Scientist: The target is the flagellar protein FliJ from Clostridia: MGFRFKLERVRSYKASREKQLKQQLGEAYRRQEEAKKHLQYYRELRANSLLAEGAVEAEQLLQGAACLEALDRRIARQQEQLRLATQEVHKQRRKVQSAMQERKLLDRLRQNHLSAYRYQQYSAEQKQLDEVAANIYLRRQAD

The starting nanobody, numbered sequentially along its chain, is: QVQLQESGGGLVQAGGSLRLSCAASGNTLGLYLLGWYRQAPGKEREFVAAILWDGGANYADSVKGRFTISRDNAKNTVYLQMNSLKPEDTAVYYCASLLGLYWGQGTQVTVSS

The two are predicted to dock like this:
Amino acid sequence: MGFRFKLERVRSYKASREKQLKQQLGEAYRRQEEAKKHLQYYRELRANSLLAEGAVEAEQLLQGAACLEALDRRIARQQEQLRLATQEVHKQRRKVQSAMQERKLLDRLRQNHLSAYRYQQYSAEQKQLDEVAANIYLRRQAD
Amino acid sequence: QVQLQESGGGLVQAGGSLRLSCAASGNTLGLYLLGWYRQAPGKEREFVAAILWDGGANYADSVKGRFTISRDNAKNTVYLQMNSLKPEDTAVYYCASLLGLYWGQGTQVTVSS
């Protein structure tokens, strides 16, 4: 109970951080998906507007050219937004990967201590580890 | 209380190698899991590698295959062998206990192009 509880507090903190980072990655993916959808929408509008204007009068061609130019400028802006969103996804993925590697080490540490706990007497070693873990946690909070 | 003392930082050419050491002392729980983090100017401190008392180790993807962490339990010292160094590896490298509950003072690693 004491040993397992102290290590579980450290593990719980790191797990909470990993969950927070996964949430942030999810938001980055949603922004990337939105950027992709906006870009595709304007590209389809551009393609359809060109087809619709192929046989119209000269006055409508001048208005259509201005409209197509505005669409092209919007497409370029959306391409840049997609690039930025993609960079953010890569950044967040690296953070999540590192957090997962940390959690895996804590999981392995917990299993190693559980095995050692089963082979040894539980009295003095467990009391010492509880005092150390509590001291470490209280010092970090006090700071 | 855990005390951590890094050494081995310096200036090295791209493609070169460097070995960092961290001597650890203090309570037993703090020695079970030792590792390295790094911080480049203007960036967040990031995980590099960590090793358990039994030798089990994990690495950040950015250094896997190039860096090797090891430890000598008789000396309570952890090592980071850094091979195939790149300019983006330039940072202050910090030894850490229990994934950052205790930190060393840091040692500068600079990789020139």

Colleague: Nothing here is measured; every structure and every effect on binding is a model's prediction.

Scientist: What happens to predicted affinity when the binder's Asn58 goes to Trp?

Colleague: It falls sharply. In CDR2, Asn58 hydrogen-bonds to the backbone and side chain of the target's Gln101 and rests against Leu105. A bulky indole probably cannot reproduce those bonds, and the variant has no reliable placement.

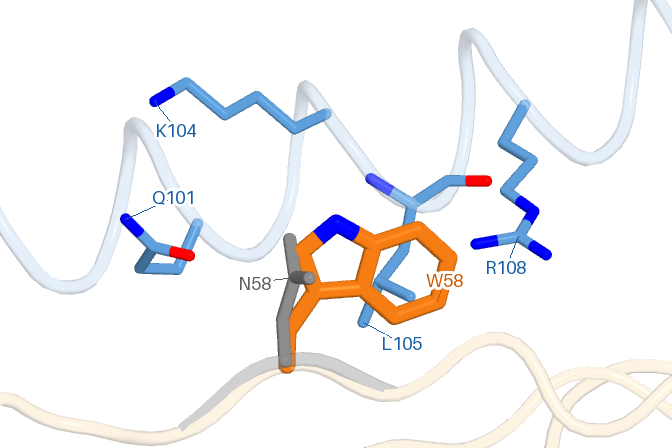
Asn58 to Trp, overlaid on the baseline pose near Gln101 and Leu105, with the old side chain gray, the new orange and target residues blue. Throughout, dashed lines are the polar contacts of just the one model drawn; the text goes by what most predictions agree on, which may be fewer bonds.

Scientist: Does Leu98 to Tyr, in CDR3, help or hurt?

Colleague: It hurts badly in the model. Leu98 only grazes the target's Ile136, and with Tyr the docking becomes uncertain. So faint a contact explains little, though the ring may be too large.

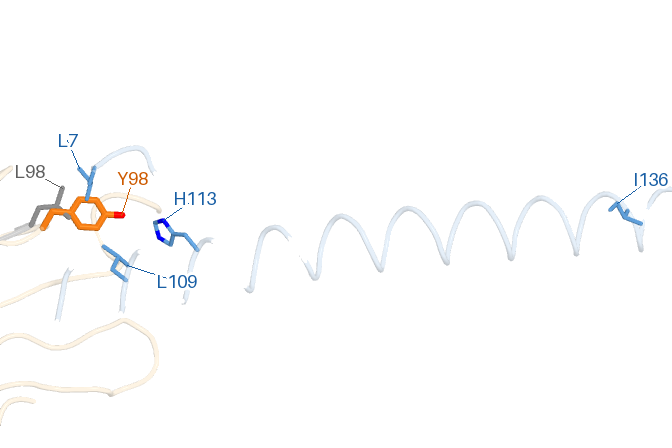
Leu98 to Tyr, with the target's Leu7, Leu109, His113 and Ile136.

Scientist: What consequence do Gly56 to Leu and Leu99 to Asp have together?

Colleague: Predicted binding becomes much weaker, with no dependable pose. Gly56 in CDR2 brushes the target's Leu105 and Arg108. Leu99 in CDR3 lies against Lys14, Glu102 and Leu106, its backbone hydrogen-bonding to Lys14. Asp could repel Glu102, but either replacement may be responsible.

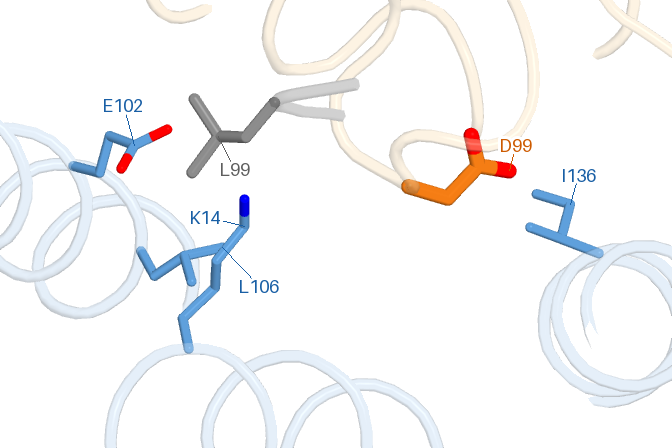
Leu99 to Asp, overlaid on the baseline pose beside the target's Lys14, Glu102 and Leu106.

Scientist: Say whether Leu101 to Ser hurts or helps.

Colleague: It hurts the prediction greatly. This CDR3 leucine sits against the target's Ile136. Small, polar Ser presumably gives up that hydrophobic contact, and no convincing complex emerges.

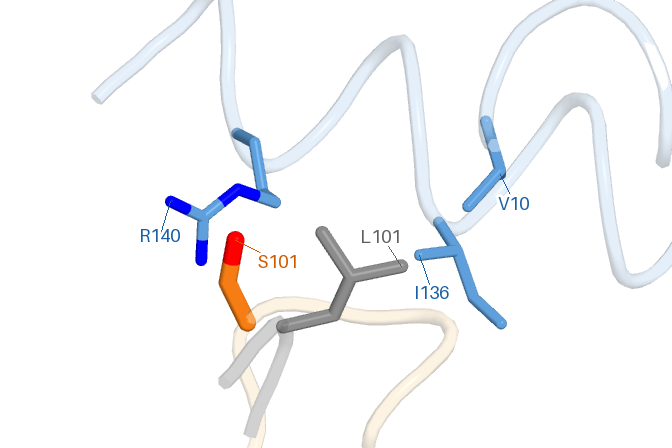
Leu101 to Ser, overlaid on the baseline pose near the target's Val10, Ile136 and Arg140.

Scientist: In the model, does Tyr102 to Arg tighten or loosen the complex?

Colleague: It loosens it greatly, leaving the placement unresolved. Tyr102 in CDR3 hardly reaches the target's Ile136, so lost contact is a poor explanation. Repulsion from the target's nearby arginines is one possibility.

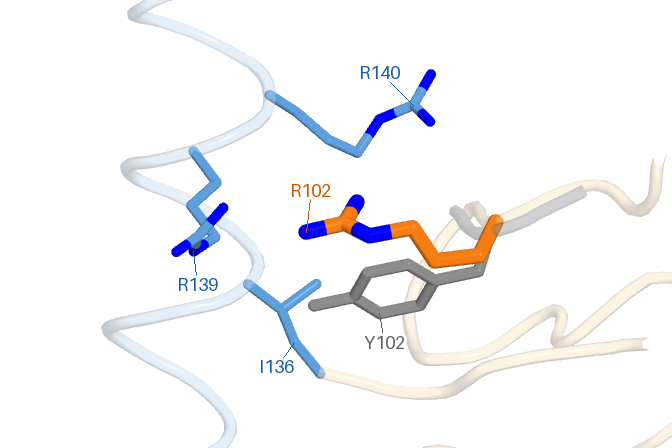
Tyr102 to Arg, overlaid on the baseline pose near the target's Ile136, Arg139 and Arg140.

Scientist: Can you tell me whether Gly100 to Ala damages the interface?

Colleague: Yes, predicted binding suffers severely, and the pose becomes unreliable. Gly100 has no lasting target contact to lose. Perhaps CDR3 needs a backbone turn that glycine makes most easily.

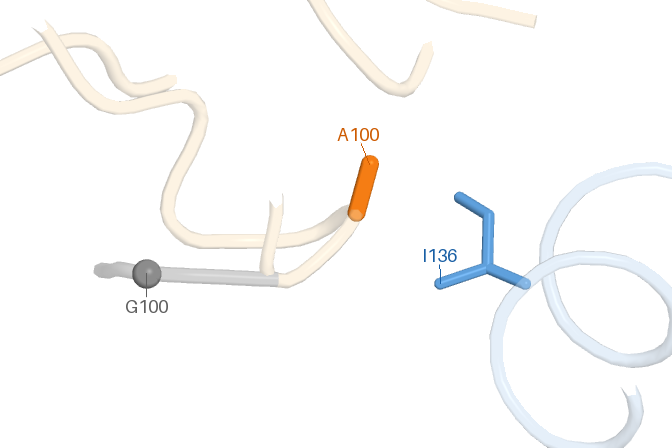
Gly100 to Ala, overlaid on the baseline pose near the target's Ile136.

Scientist: Describe the change in predicted affinity from Asn58 to Ile.

Colleague: It drops steeply, with no settled pose. Ile is close to Asn in size, but its side chain cannot hydrogen-bond to the target's Gln101. Alongside Trp, this suggests the amide matters.

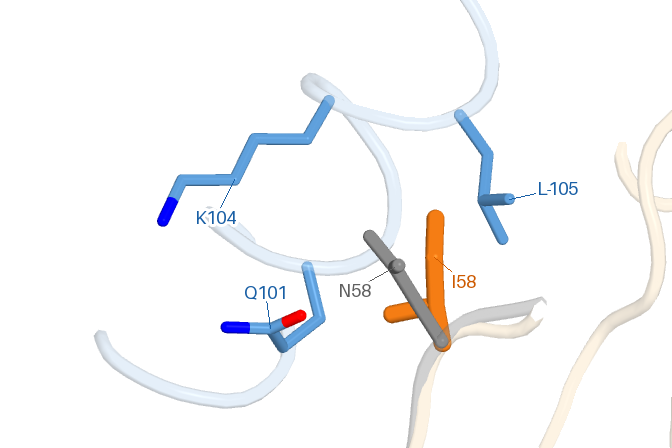
Asn58 to Ile, overlaid on the baseline pose near the target's Gln101, Lys104 and Leu105.

Scientist: Do Thr28 to Ser and Trp53 to Arg, together, help or hurt?

Colleague: They help in the model, and both enter the baseline. Neither position, in CDR1 and CDR2 respectively, contacts the target steadily before or after. However, the binder's Leu29, initially against the target's Val132, now meets Lys6 and Leu7, and the binder's Leu98 also reaches Leu7. The effect looks indirect, and neither replacement can be credited alone.

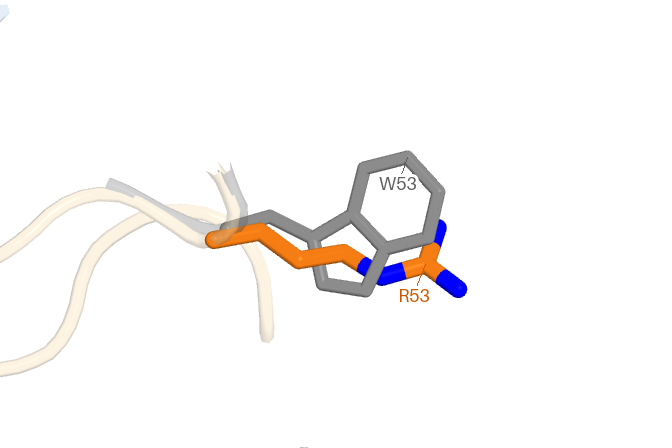
Trp53 to Arg, with no target residue close enough to draw.

Scientist: On that baseline, what consequence does Leu98 to Lys have?

Colleague: Predicted binding becomes far weaker, without a trustworthy pose. Leu98 now leans on the target's Leu7, and a charged amine probably suits that greasy neighbour poorly.

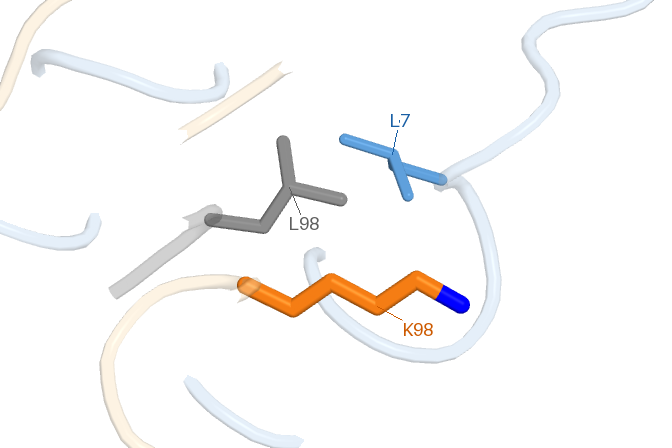
Leu98 to Lys beside the target's Leu7.

Scientist: Say whether Tyr32 to Phe with Ala57 to Ile hurts or helps.

Colleague: The pair hurts heavily, leaving the predicted docking in doubt. Tyr32 in CDR1 rests on the target's Leu109 and His113, while Ala57 in CDR2 has no persistent contact. This step cannot separate the lost hydroxyl from the added bulk.

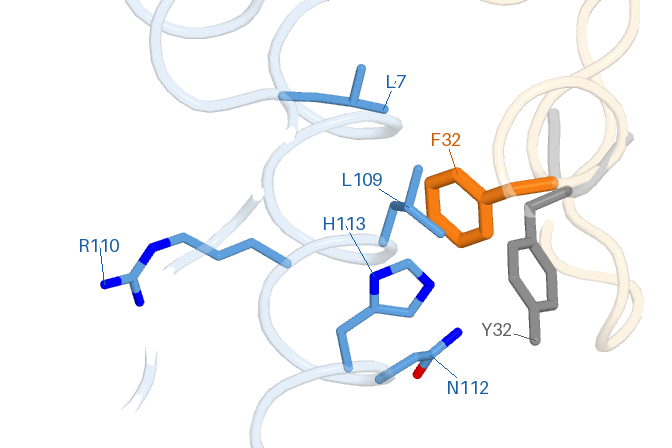
Tyr32 to Phe, overlaid on the baseline pose near the target's Leu109 and His113.

Scientist: Does Leu99 to His tighten or loosen the modelled complex?

Colleague: It loosens it drastically, and no clear pose remains. Leu99 nestles among the target's Lys14, Glu102 and Leu106. Like Asp earlier, His is more polar and differently shaped, so this spot seems to prefer an aliphatic side chain.

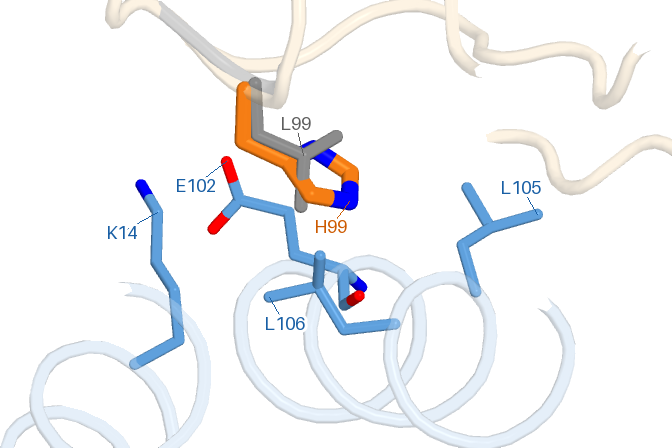
Leu99 to His, overlaid on the baseline pose near the target's Lys14, Glu102 and Leu106.

Scientist: Do Leu52 to Phe and Leu98 to Tyr damage the interface?

Colleague: Yes, predicted binding suffers greatly, and the placement is uncertain. Leu52 in CDR2 fits against the target's Leu105, Arg108 and Leu109, and Leu98 against Leu7. Either ring could crowd its site, but Tyr98 alone was very costly on the earlier baseline, so Phe52 cannot be judged.

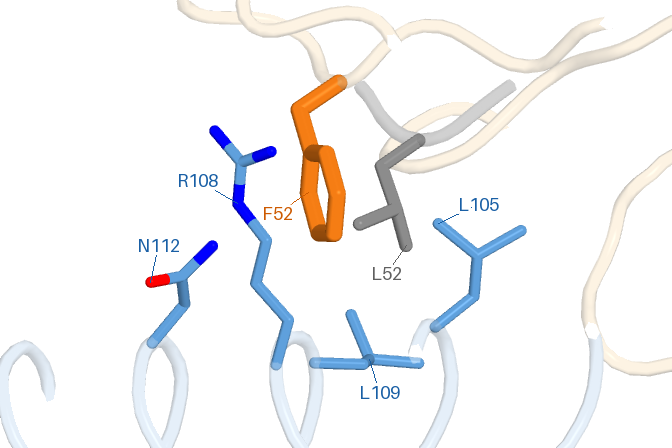
Leu52 to Phe, with the target's Leu105, Arg108, Leu109 and Asn112.

Scientist: How does predicted affinity respond to Gly56 to Ala plus Ala57 to Leu?

Colleague: It falls a long way, with no credible pose. Gly56 only skims the target's Leu105 and Arg108, and Ala57 has no regular partner, so contacts say little. Larger side chains may distort CDR2.

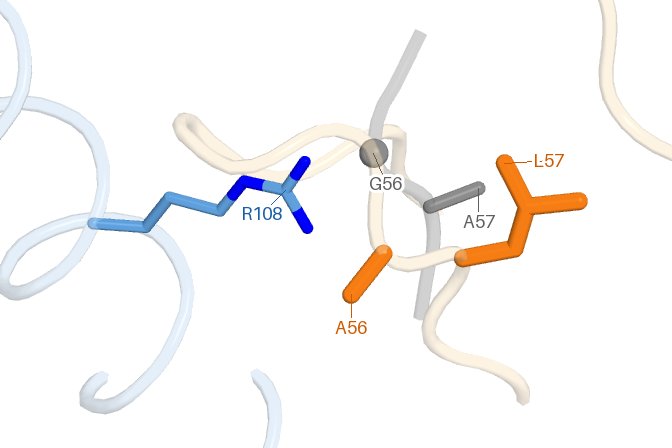
Gly56 to Ala and Ala57 to Leu, overlaid on the baseline pose near the target's Arg108.

Scientist: Do Leu29 to Trp and Tyr32 to Asn help or hurt?

Colleague: Neither; the prediction is about level, so the baseline stays. Trp29 keeps the target's Lys6 and Leu7 and adds Phe5 and His113, while Asn32 keeps Leu109 but loses His113. Gain and loss may cancel, or neither may matter much.

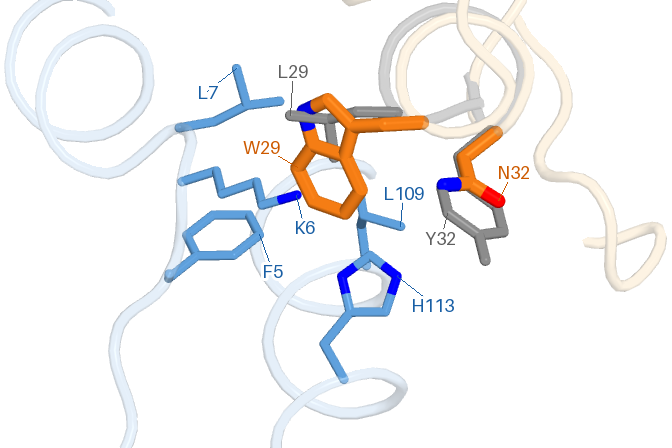
Leu29 to Trp and Tyr32 to Asn, with the target's Phe5, Lys6, Leu7, Leu109 and His113.

Scientist: What consequence does Tyr32 to Phe have alone?

Colleague: Hardly any for predicted binding, and it is not kept. Phe holds on to the target's Leu109 and lets go of His113, so the hydroxyl seems dispensable. That points to Ile57, alone or in combination, as the trouble in the earlier pair.

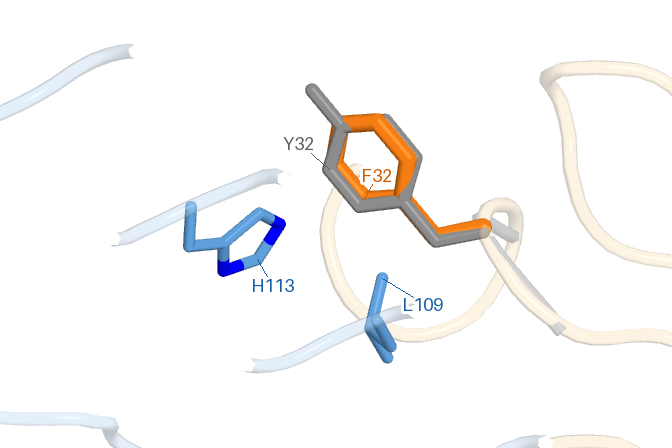
Tyr32 to Phe beside the target's Leu109 and His113.

Scientist: Say whether Leu98 to Ile hurts or helps.

Colleague: It helps predicted binding and joins the baseline. Ile keeps Leu's contact with the target's Leu7 and also reaches Val10. Branching nearer the backbone seems to fit this hydrophobic patch better, without Tyr's bulk or Lys's charge.

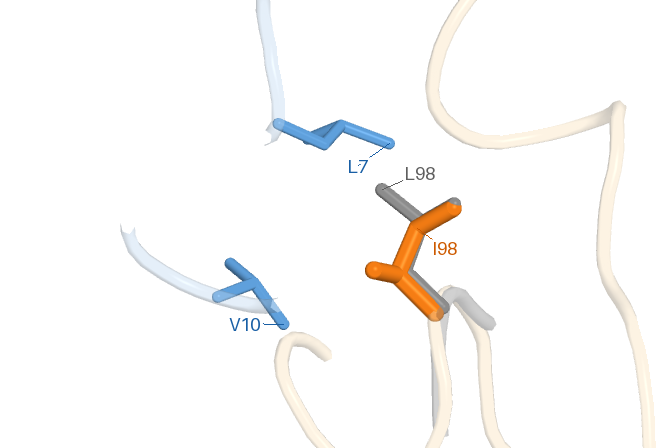
Leu98 to Ile beside the target's Leu7 and Val10.

Scientist: Does Asn58 to Asp tighten or loosen the modelled complex?

Colleague: It loosens it, though less than Trp or Ile did earlier. Asp still touches the target's Gln101 and Leu105 but loses the hydrogen bonds to Gln101, probably because its side chain has no donor. Nearby, the binder's Phe47 shifts from Ser98 to Leu105, Tyr59 moves its backbone bond from Gln97 to Gln101, and Asp61 loses its backbone bond to Gln97. Asn stays.

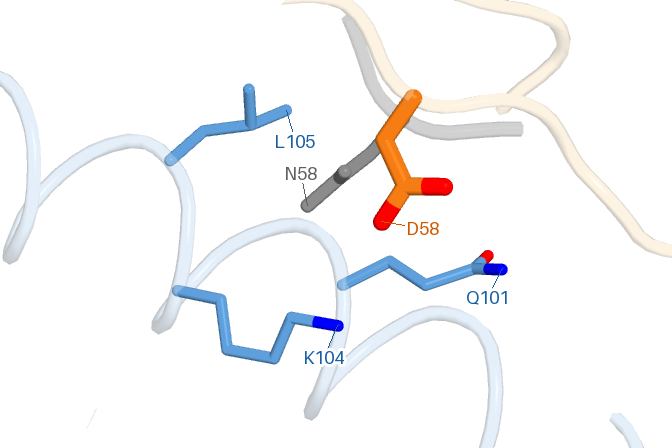
Asn58 to Asp near the target's Gln101, Lys104 and Leu105.

Scientist: Which design comes out best overall?

Colleague: The one carrying Thr28 to Ser, Trp53 to Arg and Leu98 to Ile. It is predicted to bind far better than the start, with a confidently modelled interface: QVQLQESGGGLVQAGGSLRLSCAASGNSLGLYLLGWYRQAPGKEREFVAAILRDGGANYADSVKGRFTISRDNAKNTVYLQMNSLKPEDTAVYYCASILGLYWGQGTQVTVSS

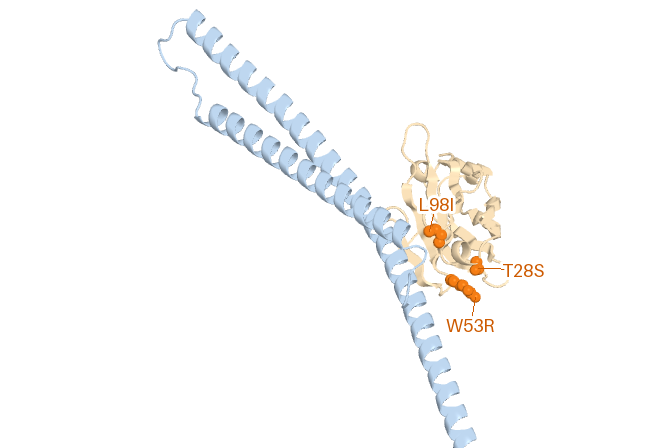
The final complex, with the target pale blue, the binder pale orange and the replaced side chains as orange spheres.

Scientist: So what does this target want from a binder?

Colleague: The predictions favor hydrophobic cover for the target's Leu105, Leu106 and Leu109, supplied by the binder's Tyr32, Leu33, Leu52 and Leu99. They also favor nonpolar side chains around the target's Leu7, with Leu or possibly Trp at binder position 29 and Ile at 98, which reaches Val10.

Among polar contacts, they favor the amide of the binder's Asn58 against the target's Gln101. The model also pairs the binder's Tyr37 with Glu102, Asp54 with Arg108 and Asn112, and Tyr59 and Asp61 with Gln97, and sets Phe47 against Ser98 and Glu102, though no step replaces these.

Binder position 32 appears tolerant. The predictions argue against replacing Asn58, putting Tyr or Lys at 98 or polar residues at 99, and enlarging 56 and 57, though that last evidence comes from paired replacements. Gly100, Leu101 and Tyr102 look best left alone, at least on the starting design.